Interviewer: The target is a BFN domain-containing protein from the Asgard group.

Target sequence: MKPLLDYDFEVGPVVIDKEGATSAIILHLTPGEPVVFPAEFVADIGEKAGLVVMHHKDRVVKIFPVANEDIYLLRIEISDLSRNFLKQLNFAFNDAKLSDIIFTTGVCLRGERCYYECYFIPDQLVVTLNELEDSLKKIPGVSRVVLKKVS

Starting binder: GKVEVNVEASNDGETVKALVDVDVSDDEDERTLNRVIFESNGKRYRMFVVAYREDGEIEVDADAVKIGDAQ

Computed backbone of the complex, before any changes:
Amino acid sequence: MKPLLDYDFEVGPVVIDKEGATSAIILHLTPGEPVVFPAEFVADIGEKAGLVVMHHKDRVVKIFPVANEDIYLLRIEISDLSRNFLKQLNFAFNDAKLSDIIFTTGVCLRGERCYYECYFIPDQLVVTLNELEDSLKKIPGVSRVVLKKVS
Amino acid sequence: GKVEVNVEASNDGETVKALVDVDVSDDEDERTLNRVIFESNGKRYRMFVVAYREDGEIEVDADAVKIGDAQ
Repeated sequence: MKPLLDYDFEVGPVVIDKEGATSAIILHLTPGEPVVFPAEFVADIGEKAGLVVMHHKDRVVKIFPVANEDIYLLRIEISDLSRNFLKQLNFAFNDAKLSDIIFTTGVCLRGERCYYECYFIPDQLVVTLNELEDSLKKIPGVSRVVLKKVS
Repeated sequence: GKVEVNVEASNDGETVKALVDVDVSDDEDERTLNRVIFESNGKRYRMFVVAYREDGEIEVDADAVKIGDAQ
């Protein structure tokens, strides 16, 4: 173990430093085996559930504490990014009152398929999920909309 | 990577300005779509920002809409 805080590196338990902005440990990832976080990490989160998102491009796993597990993925596949598309996207989110987003990401390569994704809880909506999906499909430049419950 | 940028967007004929952190790709063929929530002049806004590199410079295109009042 390399020192972060001038600790002695003889054999001993992993020490978690809580005096800074971050705490870190090394966990070994073995296919087929559960990954077990320290109880101290889980206790600090304060929720019994978490949305786990694998961000494939960056090969990073993120865990978002949640009190409500009724979470949906919205993926918008975009063929034409424009100022008008951004305006209509904003309008659609406002119409539906979709404001509280757990996690969002969006990227495209020029000449290839683009996407915008967000994870949210639908109880904030003032429209049905079908109505939200339909309104997004009508935006010029949208090629596909995927709306599905996270399981 | 994340880059701090000044963004201007029009909202109902009103110019809205913000200094925001956006993800910008090192690949000039790649654009990012960012969602940023910010407060300005007692109002709360949602801004979608498209960011990309062009000729070594960072270009942004954005639209902001009022979503409420600040506390």

Designer: Every structure and outcome here is a model's prediction, untested by experiment.

Interviewer: The first mutant is R31K+L33M+F48M+V50P. What do those binder residues touch, and does the change mature affinity?

Designer: R31 and L33 form backbone hydrogen bonds with target C108 and G106. L33 also touches target Y116, F48 nestles among L86, L89, N90, F93 and Y116, and V50 meets L81 and L86. Predicted affinity erodes sharply, with no reliable binding mode, so the starting binder remains the current lead. Proline may disrupt the strand at 50, but the mutations can't be separated.

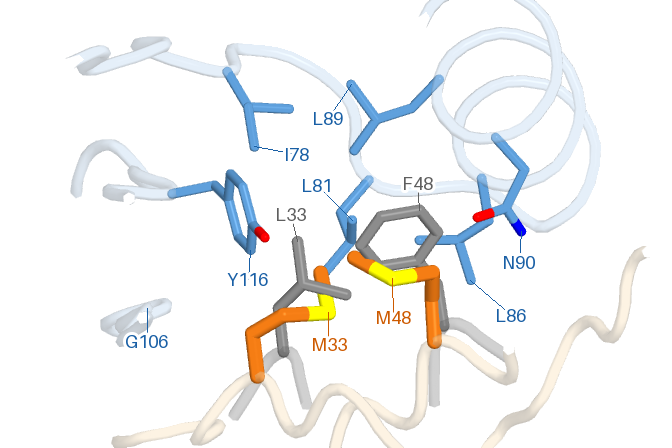
L33M and F48M near target L86, G106 and Y116, with old side chains gray, new ones orange and target residues blue. Dashes in these pictures mark polar contacts in a single prediction; the text follows the consensus of the predictions, so the two can differ.

Interviewer: In D29E+R35H, D29 bonds backbone to backbone with target R110, while R35 touches I101 and bonds to S99's backbone. Does this bind less well?

Designer: No, about as well in the prediction, and the lead stands. E29 adds a salt bridge to target R110. H35 reaches target F93, T104 and Y116 but drops the S99 bond, and binder R46 loses its bonds to N90. Gains and losses may cancel.

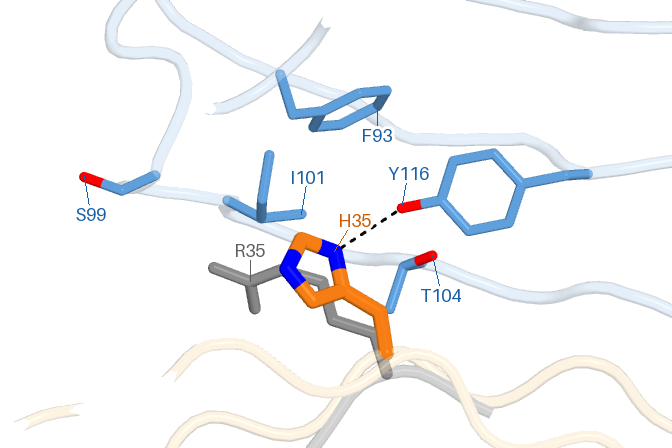
R35H with target F93, S99, I101, T104 and Y116.

Interviewer: R31Q+F48R alters the residues at target C108 and the L86–F93 patch. Is it worth keeping?

Designer: No, predicted binding declines steeply and the placement is uncertain. A charge probably suits that largely hydrophobic patch poorly.

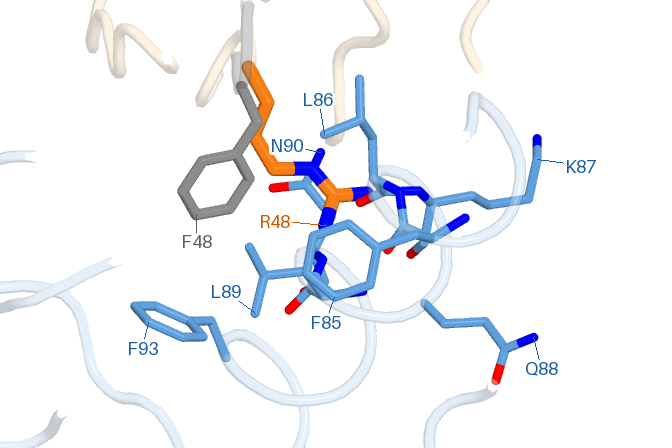
F48R, overlaid on the lead's pose, with target L86, L89 and F93.

Interviewer: Would E30K+L33P+R46Q+A64V count as affinity-maturing?

Designer: E30 forms a salt bridge with target K57, L33 pairs with G106, R46 bonds to N90 and N94, and A64 grazes N90. No, modelled affinity erodes, without a dependable pose. Proline lacks the backbone NH used in strand pairing, and K30 may repel target K57.

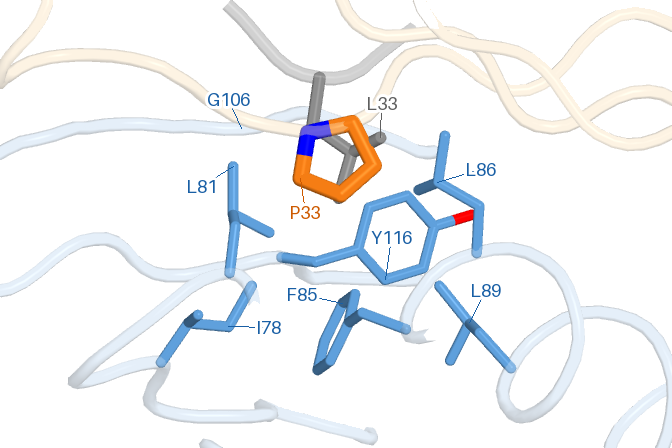
L33P with target L81, G106 and Y116.

Interviewer: R46F+F48G replaces both binder residues lying against target N90 and F93. Is binding weaker?

Designer: Yes, it's predicted to be far weaker, with no settled arrangement. Glycine probably leaves a cavity, and phenylalanine can't make arginine's side-chain hydrogen bonds.

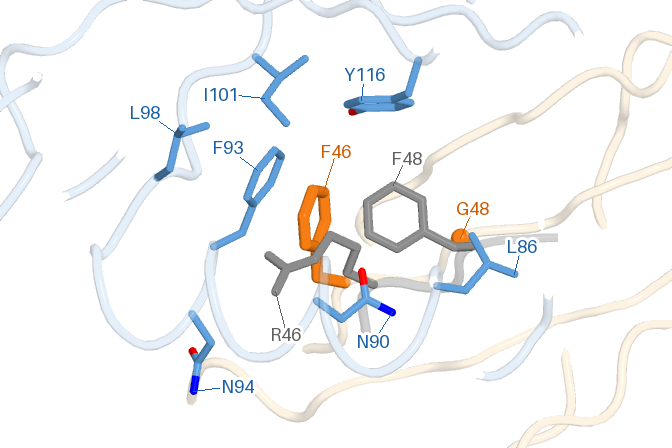
R46F and F48G with target L86, N90, F93 and N94.

Interviewer: F48Y+A62H changes the ring beside target L89 and an alanine that brushes R83 and L86. Should it be adopted?

Designer: No, computed binding declines and the docking is doubtful. Either the added hydroxyl or the bulkier histidine may fit badly.

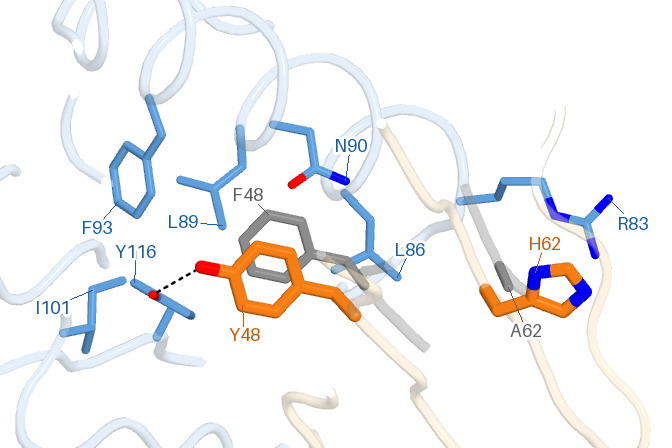
F48Y and A62H with target R83, L86, L89 and F93.

Interviewer: L33E+F48V swaps two side chains that contact target Y116. Does affinity mature?

Designer: No, it's expected to erode badly, and no convincing complex forms. Adding charge and removing bulk probably spoils the hydrophobic contact.

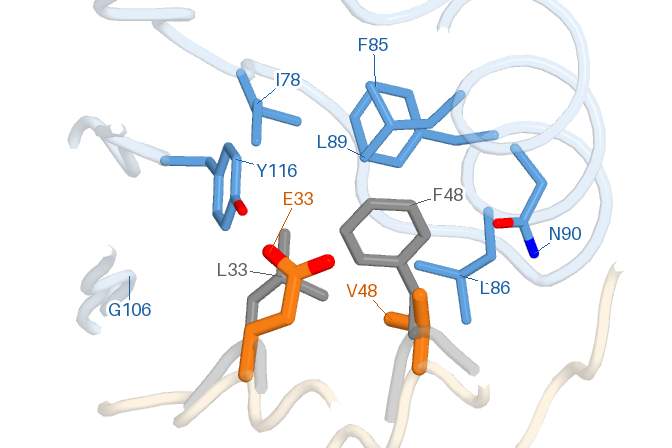
L33E and F48V, overlaid on the lead's pose, with target L86, G106 and Y116.

Interviewer: D29N+R31Q+L33P+F48M covers the backbone partners of target R110, C108 and G106, plus the ring by F93. Does it bind less well?

Designer: Yes, much less well in the model, which can't place it reliably. Proline could again interrupt the strand pairing.

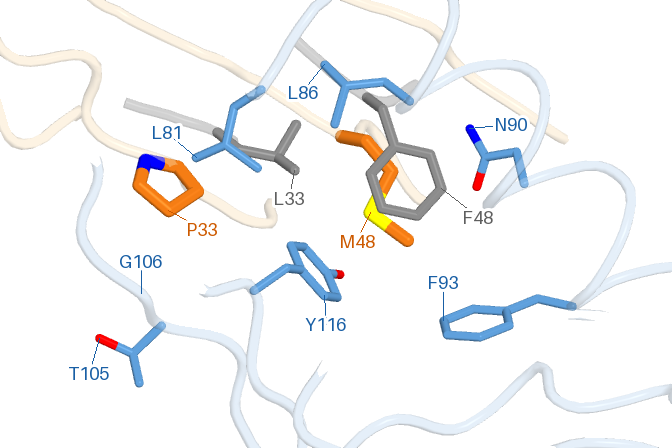
L33P and F48M with target L86, F93, G106 and Y116.

Interviewer: In D27E+E30A, D27 has no lasting contact, while E30 touches target K57, V107 and L109. Is that worth keeping?

Designer: Not especially; predicted binding barely changes, so the lead stays. A30 only skims target C108, and binder D29 loses its backbone bond. E27 gains a salt bridge to target R110, which may compensate.

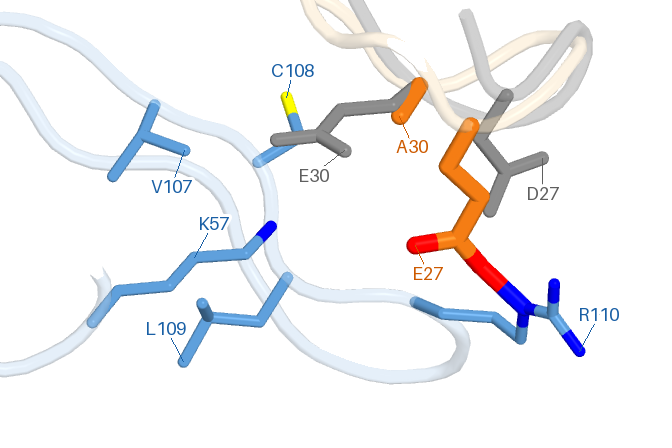
D27E and E30A with target K57, V107, L109 and R110.

Interviewer: L33E+I67G changes the leucine over target G106 and an isoleucine that grazes N94. Does it mature affinity?

Designer: No, predicted affinity plunges and the pose is unresolved. F48 is intact here, which strengthens the suspicion against charge at 33, though glycine could also loosen its own strand.

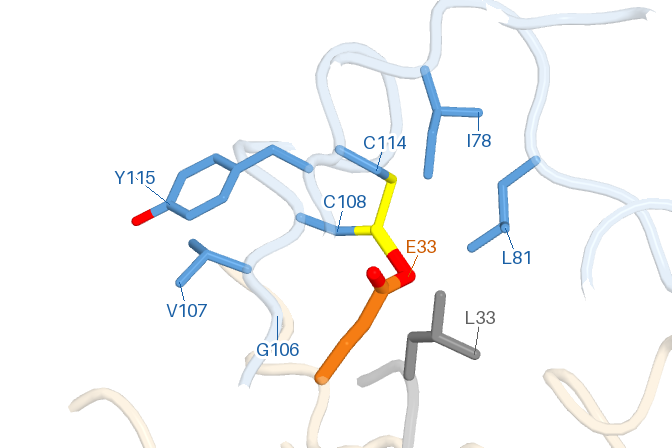
L33E with target I78, L81, G106 and C108.

Interviewer: Does R31I+L33Y, at the positions paired with target C108 and G106, weaken binding?

Designer: Yes, greatly, in a prediction with no trustworthy placement. Tyrosine may be too bulky there, or branched isoleucine may fit poorly.

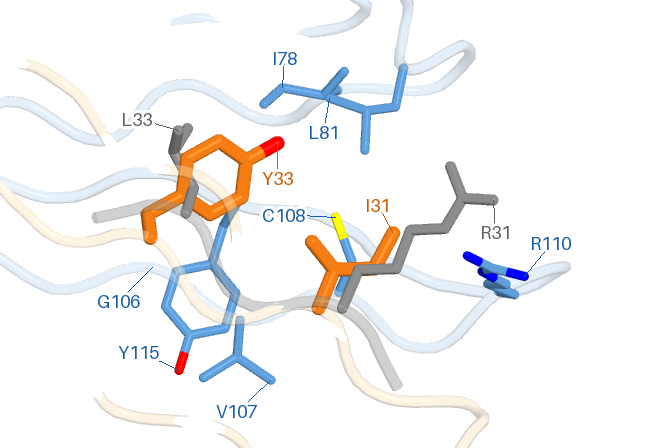
R31I and L33Y with target L81, G106 and C108.

Interviewer: Is E30P+T32N+L33Q+R46K worth adopting?

Designer: E30 reaches target K57, T32 brushes G106 and V107, L33 meets Y116, and R46 bonds to N90 and N94. No, modelled binding falls heavily and the fit is uncertain. A proline and a polar residue at 33 plausibly unsettle the pairing strand.

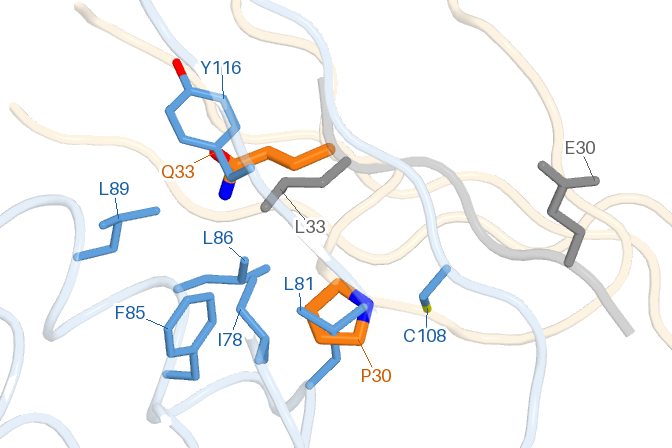
E30P and L33Q, overlaid on the lead's pose, with target L81, C108 and Y116.

Interviewer: D29N+L33D replaces the partners of target R110 and G106. Is it affinity-maturing?

Designer: No, computed affinity erodes severely, leaving no credible pose. Aspartate favors strands poorly and would probably be costly to bury.

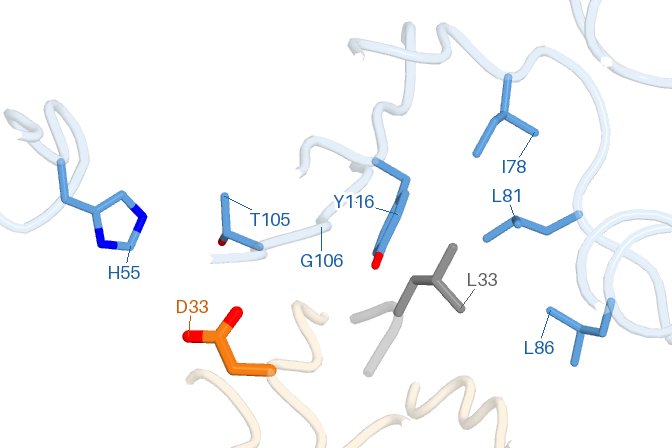
L33D, overlaid on the lead's pose, with target L81, G106 and Y116.

Interviewer: In R35Y+V65I, R35 contacts target S99 and I101, and V65 rests against N90 and N94. Does this bind less well?

Designer: No, it's predicted to bind far better and becomes the current lead. Y35 keeps the bond to target S99's backbone and the I101 contact while adding F93 and Y116. I65 keeps valine's partners, and binder R46 rearranges to bond with target L98's backbone. Tyrosine may suit this spot by combining a ring with the S99 bond that histidine lacks, though V65I could share the credit.

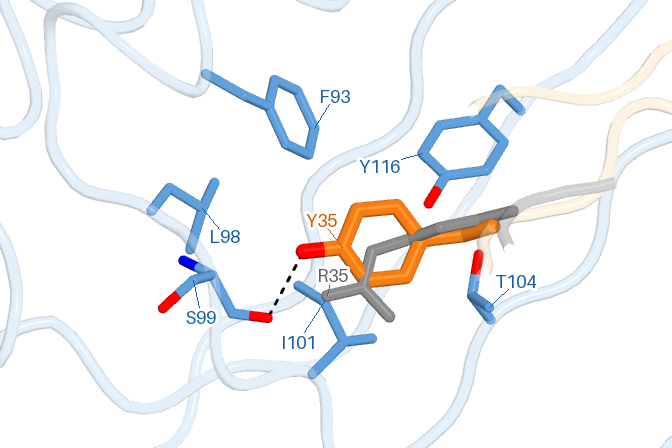
R35Y with target F93, S99, I101 and Y116.

Interviewer: R31M+V50L comes next. R31 now both pairs with and leans against target C108, and V50 touches L81 and L86. Is it worth keeping?

Designer: Yes, predicted binding improves, making this the current lead. M31 retains both interactions, and L50 touches target L81. Binder E28 gains a bond to target R110, and R46 one to N90. Methionine may suit the nonpolar cysteine, but the contacts explain little.

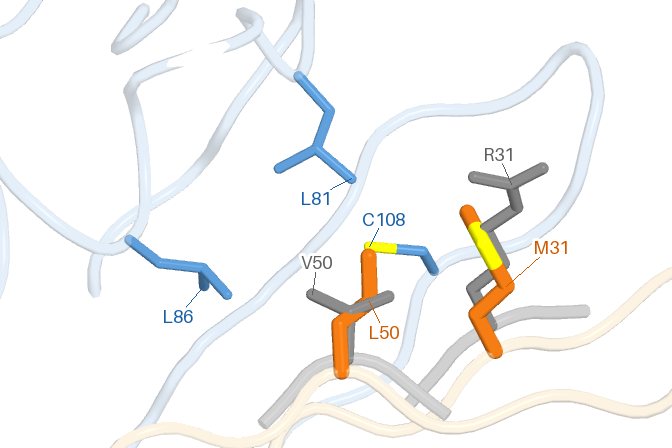
R31M and V50L with target L81, L86 and C108.

Interviewer: Would K2Y+E28L+L33R+L50Y mature affinity?

Designer: K2 has no stable contact, E28 bonds to target R110, L33 meets G106 and Y116, and L50 touches L81. No, expected affinity collapses, with no well-defined complex. Positive charge at 33 may be as unwelcome as negative, though the other mutations cloud that.

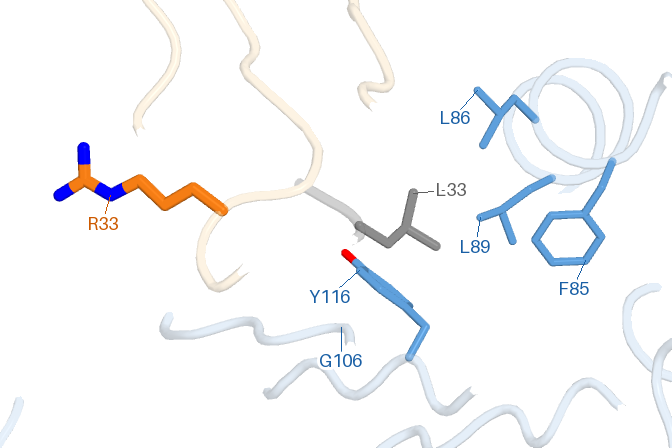
L33R, overlaid on the lead's pose, with target F85, G106 and Y116.

Interviewer: In D29E+L33M+E59K+A64V, D29 pairs with target R110, L33 meets G106 and Y116, E59 has no regular partner, and A64 grazes N90. Is binding weaker?

Designer: No, it's predicted to be stronger, and this becomes the current lead. M33 keeps leucine's contacts and adds target F85 and C108. E29 gains a salt bridge to target R110, although binder E28's bond goes. K59 and V64 add no contacts. Flexible, nonpolar methionine probably fills the space better, which suggests the first mutant suffers from its other mutations.

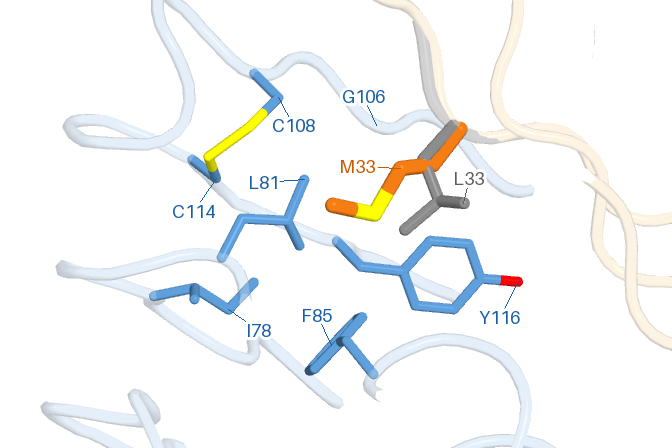
L33M with target F85, G106, C108 and Y116.

Interviewer: Would M31R+Y35E+D63S+I65T be worth keeping?

Designer: M31 meets target C108; Y35 contacts F93, S99 and I101; D63 touches L86 and K87 and bonds to N90; and I65 lies against N90, F91 and N94. No, modelled binding drops drastically and the pose is unreliable. Losing the ring and other nonpolar surface is a likely cause.

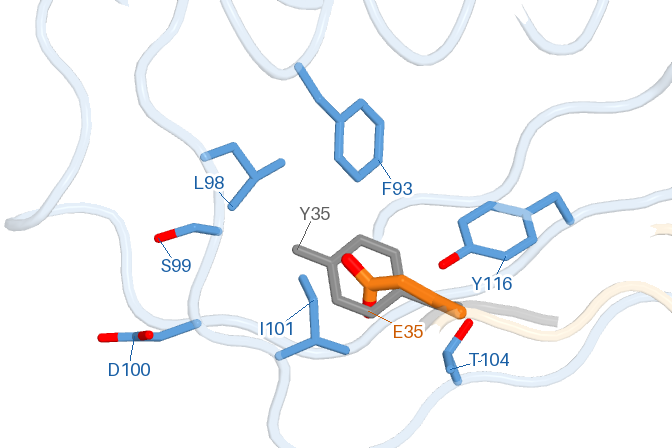
Y35E, overlaid on the lead's pose, with target F93, S99, D100 and I101.

Interviewer: E29D+M31R restores the original residues facing target R110 and C108. Does it mature affinity?

Designer: No, predicted affinity erodes. D29 keeps the salt bridge and backbone bond, while R31 keeps its backbone bond but no longer rests against target C108. Binder Y35 also loses target F93, and binder R44 its salt bridge to D100. That points tentatively to methionine mattering at 31.

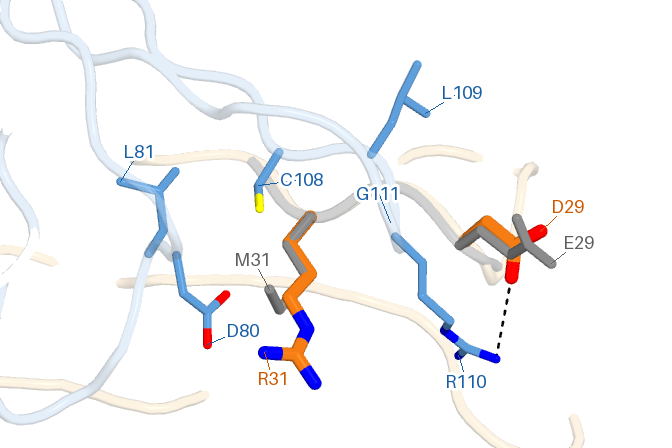
E29D and M31R with target L81, C108 and R110.

Interviewer: Which design comes out best overall?

Designer: The current lead, carrying D29E+R31M+L33M+R35Y+V50L+E59K+A64V+V65I. Its interface is confidently modelled, and it's predicted to bind far better than the start.

Final binder: GKVEVNVEASNDGETVKALVDVDVSDDEEEMTMNYVIFESNGKRYRMFVLAYREDGEIKVDADVIKIGDAQ

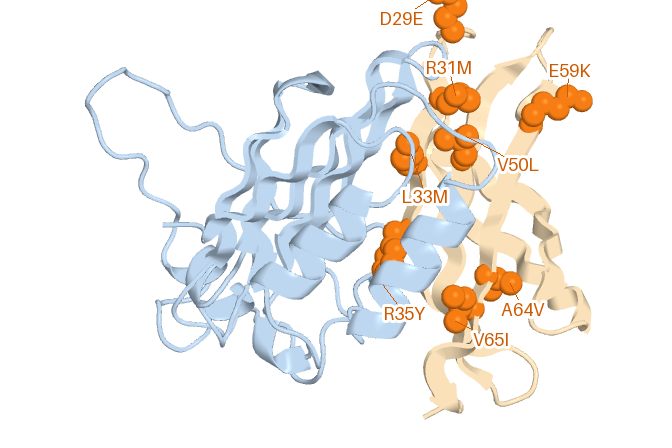
The final complex, with the target pale blue, the binder pale orange and side chains that differ from the start as orange spheres.

Interviewer: What does this target want from a binder?

Designer: The predictions favor backbone pairing from binder positions 29, 31 and 33 to target R110, C108 and G106. They favor an acid at 29, methionine at 31 and 33, and tyrosine at 35, reaching target F93, I101 and S99's backbone. Binder F48 covers the target's L86, L89, F93 and Y116, flanked by nonpolar L50 and I65. Binder R46 and D63 hydrogen-bond to target N90, and R44 pairs with D100. Binder E30's bridge to target K57 seems dispensable when E27 reaches R110.

Since the mutations come in groups, individual effects remain inferences. Still, the predictions argue against proline in the contacting strands, against charged, polar or aromatic residues at 33, and against replacing F48.